Student: The target is an Fe/B12 periplasmic-binding domain-containing protein from Solirubrobacterales.

Target sequence: MAPTALRTIAATAVALALGAAAADAAPRRVVALTPFTANTAARIGLTPIAIGQTLGGQDRFAPELRGVPRLALSHPSGPNIEQLAARRPQLVLSAPVWRKGHGAMRRLKMPVLESEPRTVAQVATQTRRIGRALGRSAAANRRAAFIDRRVAAITRGIRRRPTVLLVLGVGRTSYAMLANSWGGDVVRRAGGRLLTQGLRAGDGYARISDEAVVARNPDIIIAVPHGESKDYARQAAYLRTKAGWRTTRAARNGRVYVATGNSLLQPYDDVYLTIRDVRRLFLKNL

Starting minibinder: MTKKEFLEVAEENLEYIEELYEEIKEKMKDKKEMEKLEKLYDKYMKFFKAEIKEYKEADDDDDDEENQDDMMSLLFAMSYFINHLQSILSKLKS

Computed backbone of the complex, before any changes:
Amino acid sequence: MAPTALRTIAATAVALALGAAAADAAPRRVVALTPFTANTAARIGLTPIAIGQTLGGQDRFAPELRGVPRLALSHPSGPNIEQLAARRPQLVLSAPVWRKGHGAMRRLKMPVLESEPRTVAQVATQTRRIGRALGRSAAANRRAAFIDRRVAAITRGIRRRPTVLLVLGVGRTSYAMLANSWGGDVVRRAGGRLLTQGLRAGDGYARISDEAVVARNPDIIIAVPHGESKDYARQAAYLRTKAGWRTTRAARNGRVYVATGNSLLQPYDDVYLTIRDVRRLFLKNL
Amino acid sequence: MTKKEFLEVAEENLEYIEELYEEIKEKMKDKKEMEKLEKLYDKYMKFFKAEIKEYKEADDDDDDEENQDDMMSLLFAMSYFINHLQSILSKLKS
Repeated sequence: MAPTALRTIAATAVALALGAAAADAAPRRVVALTPFTANTAARIGLTPIAIGQTLGGQDRFAPELRGVPRLALSHPSGPNIEQLAARRPQLVLSAPVWRKGHGAMRRLKMPVLESEPRTVAQVATQTRRIGRALGRSAAANRRAAFIDRRVAAITRGIRRRPTVLLVLGVGRTSYAMLANSWGGDVVRRAGGRLLTQGLRAGDGYARISDEAVVARNPDIIIAVPHGESKDYARQAAYLRTKAGWRTTRAARNGRVYVATGNSLLQPYDDVYLTIRDVRRLFLKNL
Repeated sequence: MTKKEFLEVAEENLEYIEELYEEIKEKMKDKKEMEKLEKLYDKYMKFFKAEIKEYKEADDDDDDEENQDDMMSLLFAMSYFINHLQSILSKLKS
């Protein structure tokens, strides 16, 4: 009798000790280099000690992030490595755009997690992944489910699908944003029919000439600017007055838009707000 | 985007960066600001040229998703620097 009872108690005690040790390892000093990672951490109850600047446009950082130090980011590596290391992060939440800097961060004993959705459907999965890394799986699962419900609600009942050409300027070259780009997937989920037939690119950005924009003759043109915010106003004026573009159905009907917010350029956790804004502002709730 | 298309755009961007920089050099009167810009220009041009050279010499496949992301990231980096130079030049012309 006694030997059996003692072995049972010992096995139970070992299991509890392992569970407690795992919970104590959860990081608390977290740096988040992107809007998605920063907002997700905050929304599941862990305010980062610093957050990266956006790549352009008006940000939509969660209110909890007001007053959190912002790190300047430089292509291709992200933040100044010494300034990052001085903050002693236990985890850096990052994305592919900063991948060239991740090796240096790891060599300085700063673990890095890449977590960025490429599509609306991936937002829930990537939210849960961050939750696991932060030891906040329950909150992340609730947040992910909430996001999925909000996306389903805002996309329900779409009846009309106007043709949309979503474009990004890179130097002197214009790119059509395809369904496998973040912004393209958001616009498609919002009810836009991307006018990208015959265009292919693994990264979701295909070169497009002004003549091809005119020939495709979309119902709506949405330009996604990047860089400094006053560059957006200059870009908007230029796009609306381009001689080739002014002949399109979009231009004739006053439906050439510049998205001044960041959320078609970079992923956000609250993507249902981006979808709502695309529908209301650019697609006119069609 | 094919590696050929990427290299064409990247080389065009290098040429455009050089054009913008030379025009700024002709118009910029503030010596300290010009010294700051020259250091930044040298740093970025060295980086961009090294990256382009690596892509020219690599045997990578066009349909590698990680290579696609890396190529587009380099073009974004170049575009951000172009936008910075354009902003400086715009202020010098006003």

Tutor: Every structure and every effect on binding here is computed rather than measured, with outcomes reflecting how a structure prediction model rates the interface.

Student: What does E66D+K91Y do to the binder?

Tutor: It is predicted to be strongly deleterious. In the parent, our best design so far, E66 forms a salt bridge with target R99 and lies against it, while K91 has no stable partner. The variant cannot be placed reliably on the target, so its contacts are unknown. Aspartate keeps the charge but may be too short here.

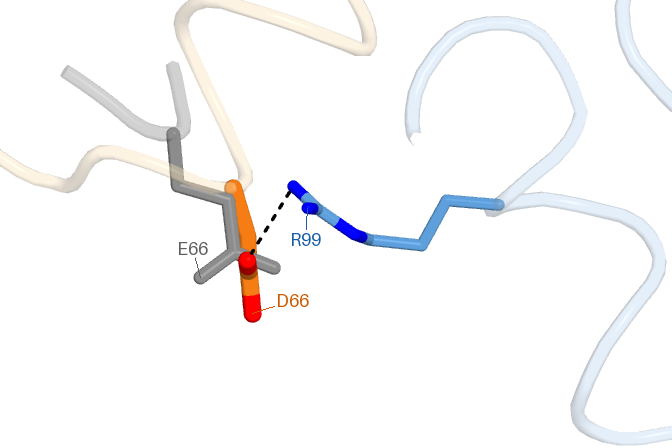
E66D beside target R99, with the old side chain in gray, the new one in orange and the target's residues in blue. Each close-up shows one of several predicted models, with close polar atoms joined by dashes; the discussion ignores those that don't recur across predictions.

Student: How about E19N+E51R?

Tutor: That is expected to hurt badly. Binder E19 and E51 pair with target R172 and K100, respectively. Asparagine removes one negative charge, and arginine reverses the other next to a lysine. No dependable binding mode emerges, plausibly because the charges no longer match.

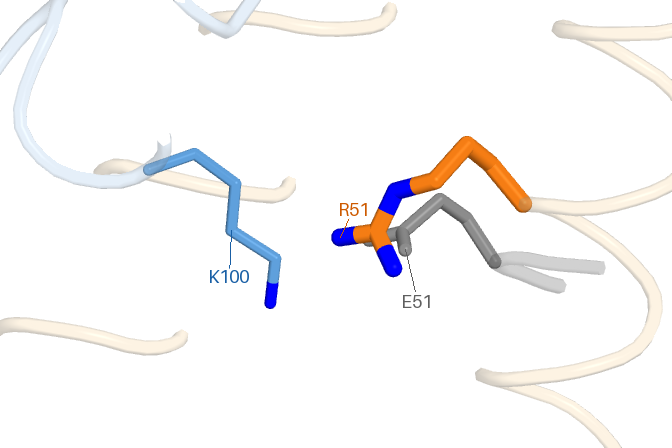
E51R with target K100.

Student: And E5M+D70E?

Tutor: It is far inferior by the score. Binder E5 only grazes target R207, whereas D70 makes a salt bridge with target R99. A longer acid might spoil that geometry, but the variant's placement is uncertain, and the methionine could also be responsible.

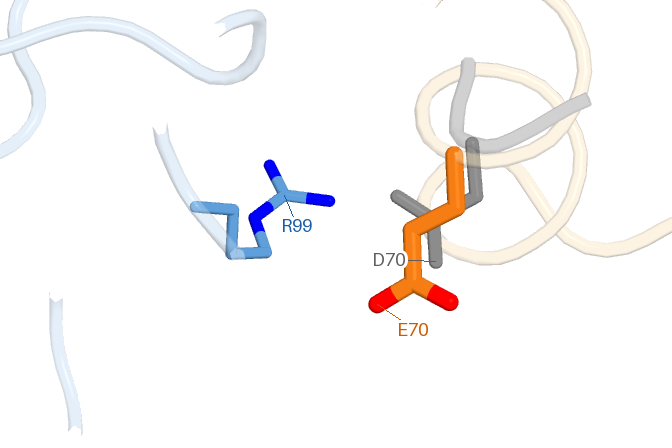
D70E next to target R99.

Student: What happens with S73I+K91D?

Tutor: The pair is predicted to be deleterious. Binder S73 lightly brushes target H75 and V97, so a bulky, branched isoleucine may crowd that spot. K91D reverses a charge outside the steady contacts. Without a trustworthy complex, the cause stays open.

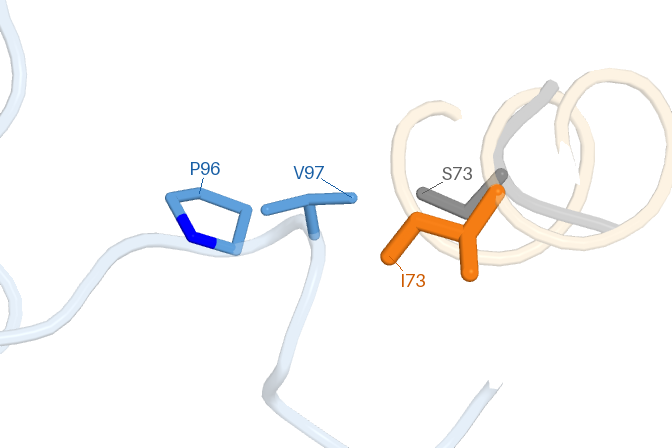
S73I with target P96 and V97.

Student: What about Q68S+S79A?

Tutor: This variant is expected to hurt. Binder Q68 rests against target G202, while S79 touches target V170 and hydrogen-bonds to H226. Serine shortens the reach at 68, and alanine removes the hydroxyl at 79. Either loss could explain why no clear docking is found.

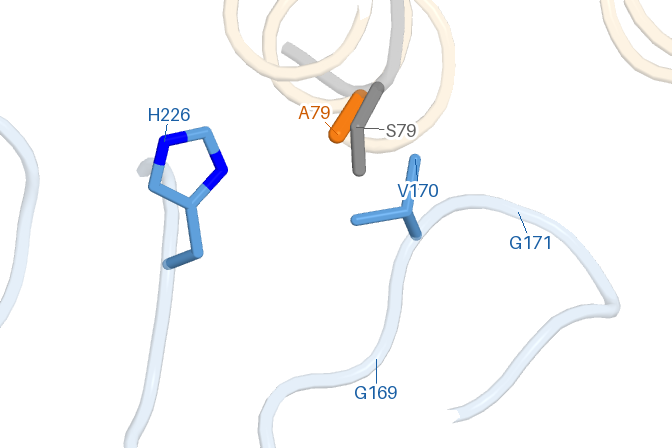
S79A among target G169, V170, G171 and H226.

Student: How does E66Q+Y80Q fare?

Tutor: By the score, it is much inferior. Binder Y80 nestles against target L55, H75, H226 and G227, and hydrogen-bonds to the L55 backbone. Glutamine cannot supply that broad aromatic surface, and at 66 it removes the charge facing target R99. Both may matter, though the new arrangement is too uncertain to read.

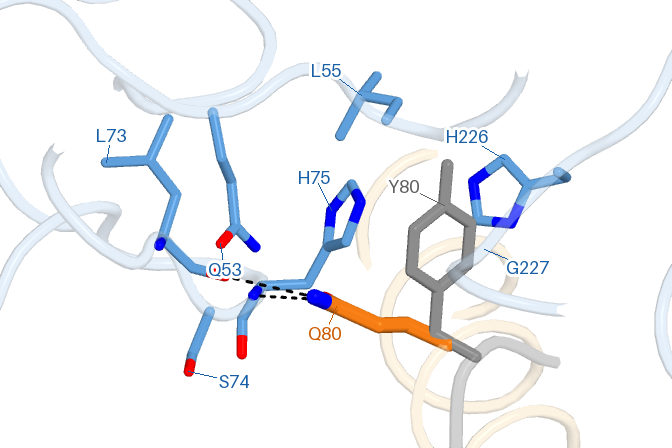
Y80Q with target Q53, L55, H75, H226 and G227 among the surrounding residues.

Student: And E19D+E66Q?

Tutor: A large deleterious effect is predicted, with no reliable placement. The mutations shorten the acid paired with target R172 and neutralize the one paired with target R99. Each variant altering binder E66 does poorly, which suggests glutamate suits it, but none changes it alone.

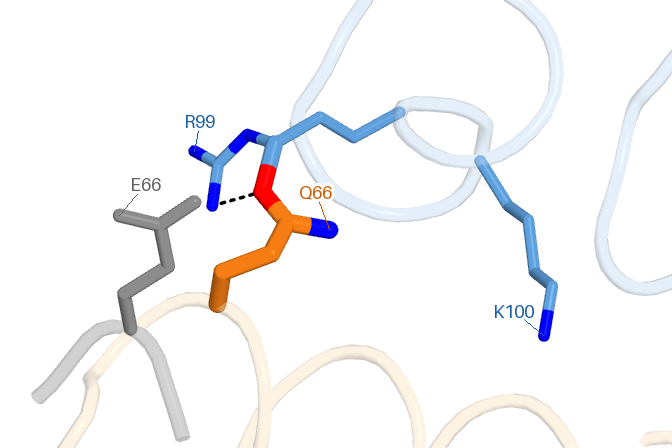
E66Q near target R99 and K100.

Student: What is the call on E8V+E51D?

Tutor: It is inferior to the parent by the score. Valine cannot keep binder E8's salt bridge to target R207, and aspartate at 51 may struggle to reach target K100. That is inferred from the parent, since this complex is poorly defined.

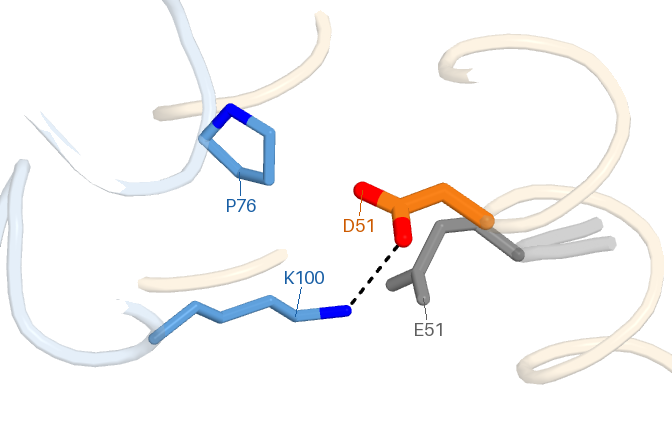
E51D with target P76 and K100.

Student: What does D69M+S79W do?

Tutor: It is expected to hurt. Methionine gives up binder D69's charge pairing with target R118, and tryptophan puts a large ring where serine fits against target V170 and H226. Crowding is plausible, but there is no credible bound structure to confirm it. The starting design remains the parent.

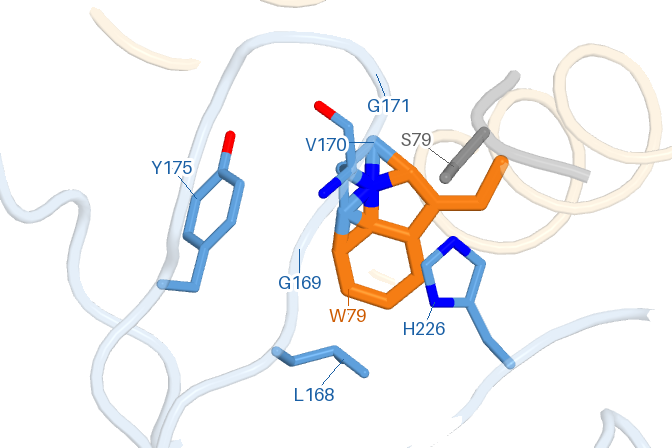
S79W amid target L168, G169, V170, G171, Y175 and H226.

Student: How about E12D+Q86K?

Tutor: That is predicted to be strongly beneficial. Binder E12 only skims target T173, but D12 forms a salt bridge with target R172. Position 86 has no lasting contact before or after. Binder V9, Y16 and F76 also gain packing against target T173, G171 and H226, respectively. The shorter acid may let the first helix settle closer, although its effect is not separated from that of K86. Both mutations carry forward.

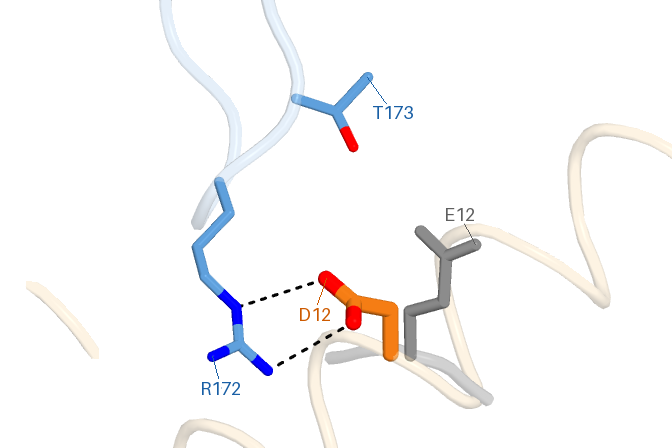
E12D beside target R172 and T173.

Student: What does A58S+A77T do to this parent?

Tutor: The result is inferior by the score. Binder T77 keeps alanine's packing against target H75 and adds a hydrogen bond to it, while loop position 58 stays out of steady contact. Binder E66 gains packing on target R99, and V9 loses it on target R207. These contacts do not clearly explain the decline, and the parent stays.

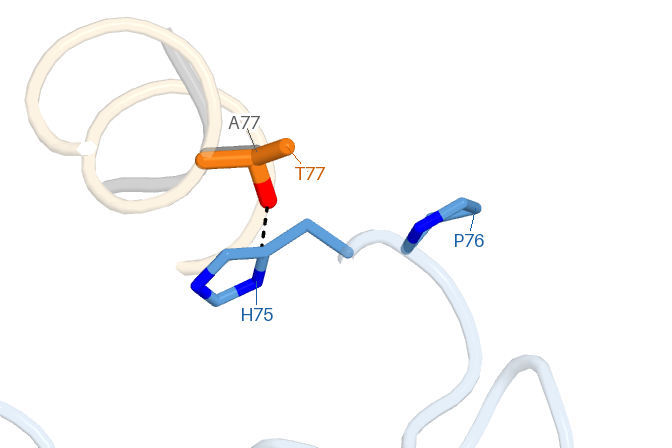
A77T with target H75 and P76.

Student: And M72F+A77T?

Tutor: This combination is expected to help. Binder M72 lies against target D203 and Y205; phenylalanine keeps both and reaches L168, V170 and Y175, a hydrophobic patch well suited to a ring. T77 still touches target H75. Binder E5 gains contact with target R207, F76 with target L55, and Y44 bonds to the target's H75 backbone, though E65 loses its bridge to target R118. Since A77T also appears in the previous, inferior variant, F72 is the likelier contributor, but neither is isolated. Both are kept.

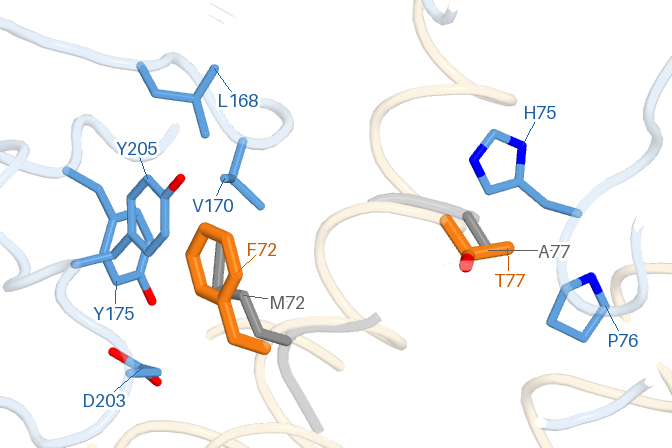
M72F+A77T with target H75, P76, L168, V170, Y175, D203 and Y205.

Student: What comes of D12Y+N13L?

Tutor: It is predicted to be highly deleterious. Binder Y12 trades the salt bridge with target R172 for a bond to its backbone and packing on G171. L13 leans on target V170, where asparagine only brushed the V170 to R172 stretch. Binder T77 gains target P76, but V9 loses target T173 and F72 loses target L168. The new packing apparently cannot replace the charge pair, and the parent is unchanged.

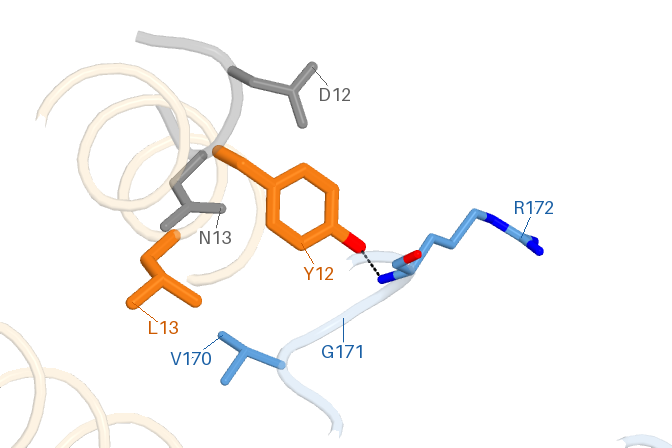
D12Y+N13L alongside target V170, G171 and R172.

Student: What about F72M+Y80S?

Tutor: It is expected to hurt greatly. Binder M72 retains only target Y175 and Y205, and S80 scarcely reaches target H226 and G227, leaving L55 and H75 behind. The binder shifts: F76 moves from target L55 to V170 and Y205, while Y44 and N83 lose their hydrogen bonds to target H75 and H226. The two rings probably help hold the third helix in place, and the parent keeps them.

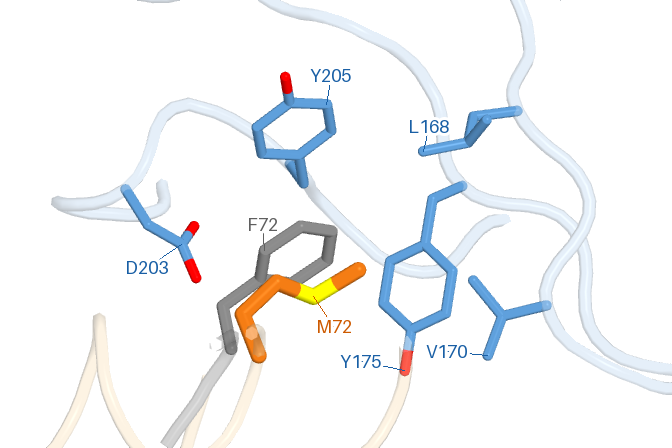
F72M among target L168, V170, Y175, D203 and Y205.

Student: How does E38K+Y44H compare?

Tutor: It is superior by the score. Binder Y44 packs against target H75 and bonds to its backbone; the smaller H44 instead bonds to the backbone of target S74 and rests on P76. Position 38 has no regular contact either way. Binder K43, F47 and E51 gain packing on target H75, S77 and K100, respectively. Meanwhile, binder T77 and Y80 lose target H75, and S79 loses a bond to the target's G169 backbone. Histidine may seat the second helix better, though the charge reversal at 38 could contribute. Both mutations are retained.

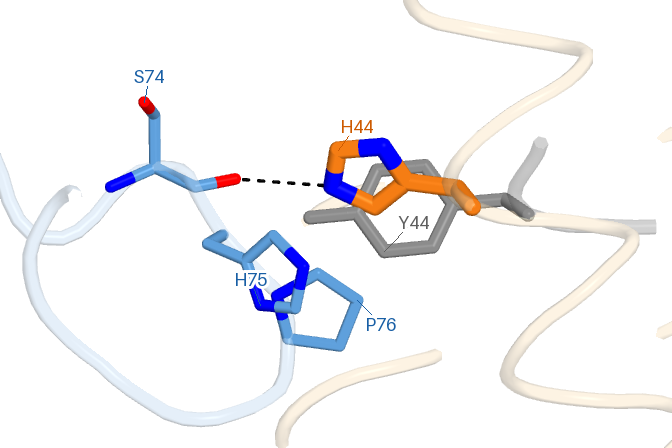
Y44H beside target S74, H75 and P76.

Student: Which design is best overall?

Tutor: The one carrying E12D+E38K+Y44H+M72F+A77T+Q86K. It is far superior to the start by the score, and its interface is predicted with confidence.

Final sequence: MTKKEFLEVAEDNLEYIEELYEEIKEKMKDKKEMEKLKKLYDKHMKFFKAEIKEYKEADDDDDDEENQDDMFSLLFTMSYFINHLKSILSKLKS

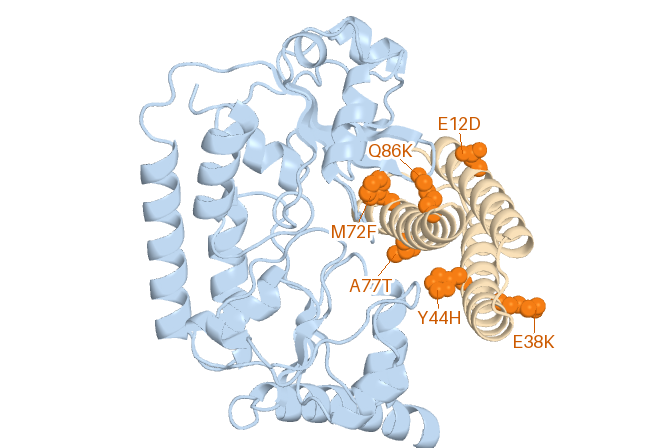
The whole final complex, with the target in pale blue, the binder in pale orange and side chains that differ from the start as orange spheres.

Student: So what does this target want from a binder?

Tutor: The predictions favor aromatic packing flanked by acids. On the binder's third helix, F72 covers the target patch of L168, V170, Y175 and Y205, while F76 and Y80 meet target L55 and H226. Small or polar neighbors complete the fit: S73 sits against target V97, and S79 and N83 hydrogen-bond to target H226. On the second helix, H44, F47 and F48 gather around target P76.

The binder's acids match the target's basic residues: E8 with R207, D12 and E19 with R172, E51 with K100, E66 and D70 with R99, and E65 and D69 with R118. Length seems to matter alongside charge, so aspartate and glutamate should not be assumed interchangeable.

Because the mutations come in pairs, these individual preferences are inferences. With that caution, the predictions favor keeping the charge pairs, and they disfavor neutralizing or reversing those acids, putting bulk at binder positions 12, 73 or 79, and stripping the rings from 72 and 80.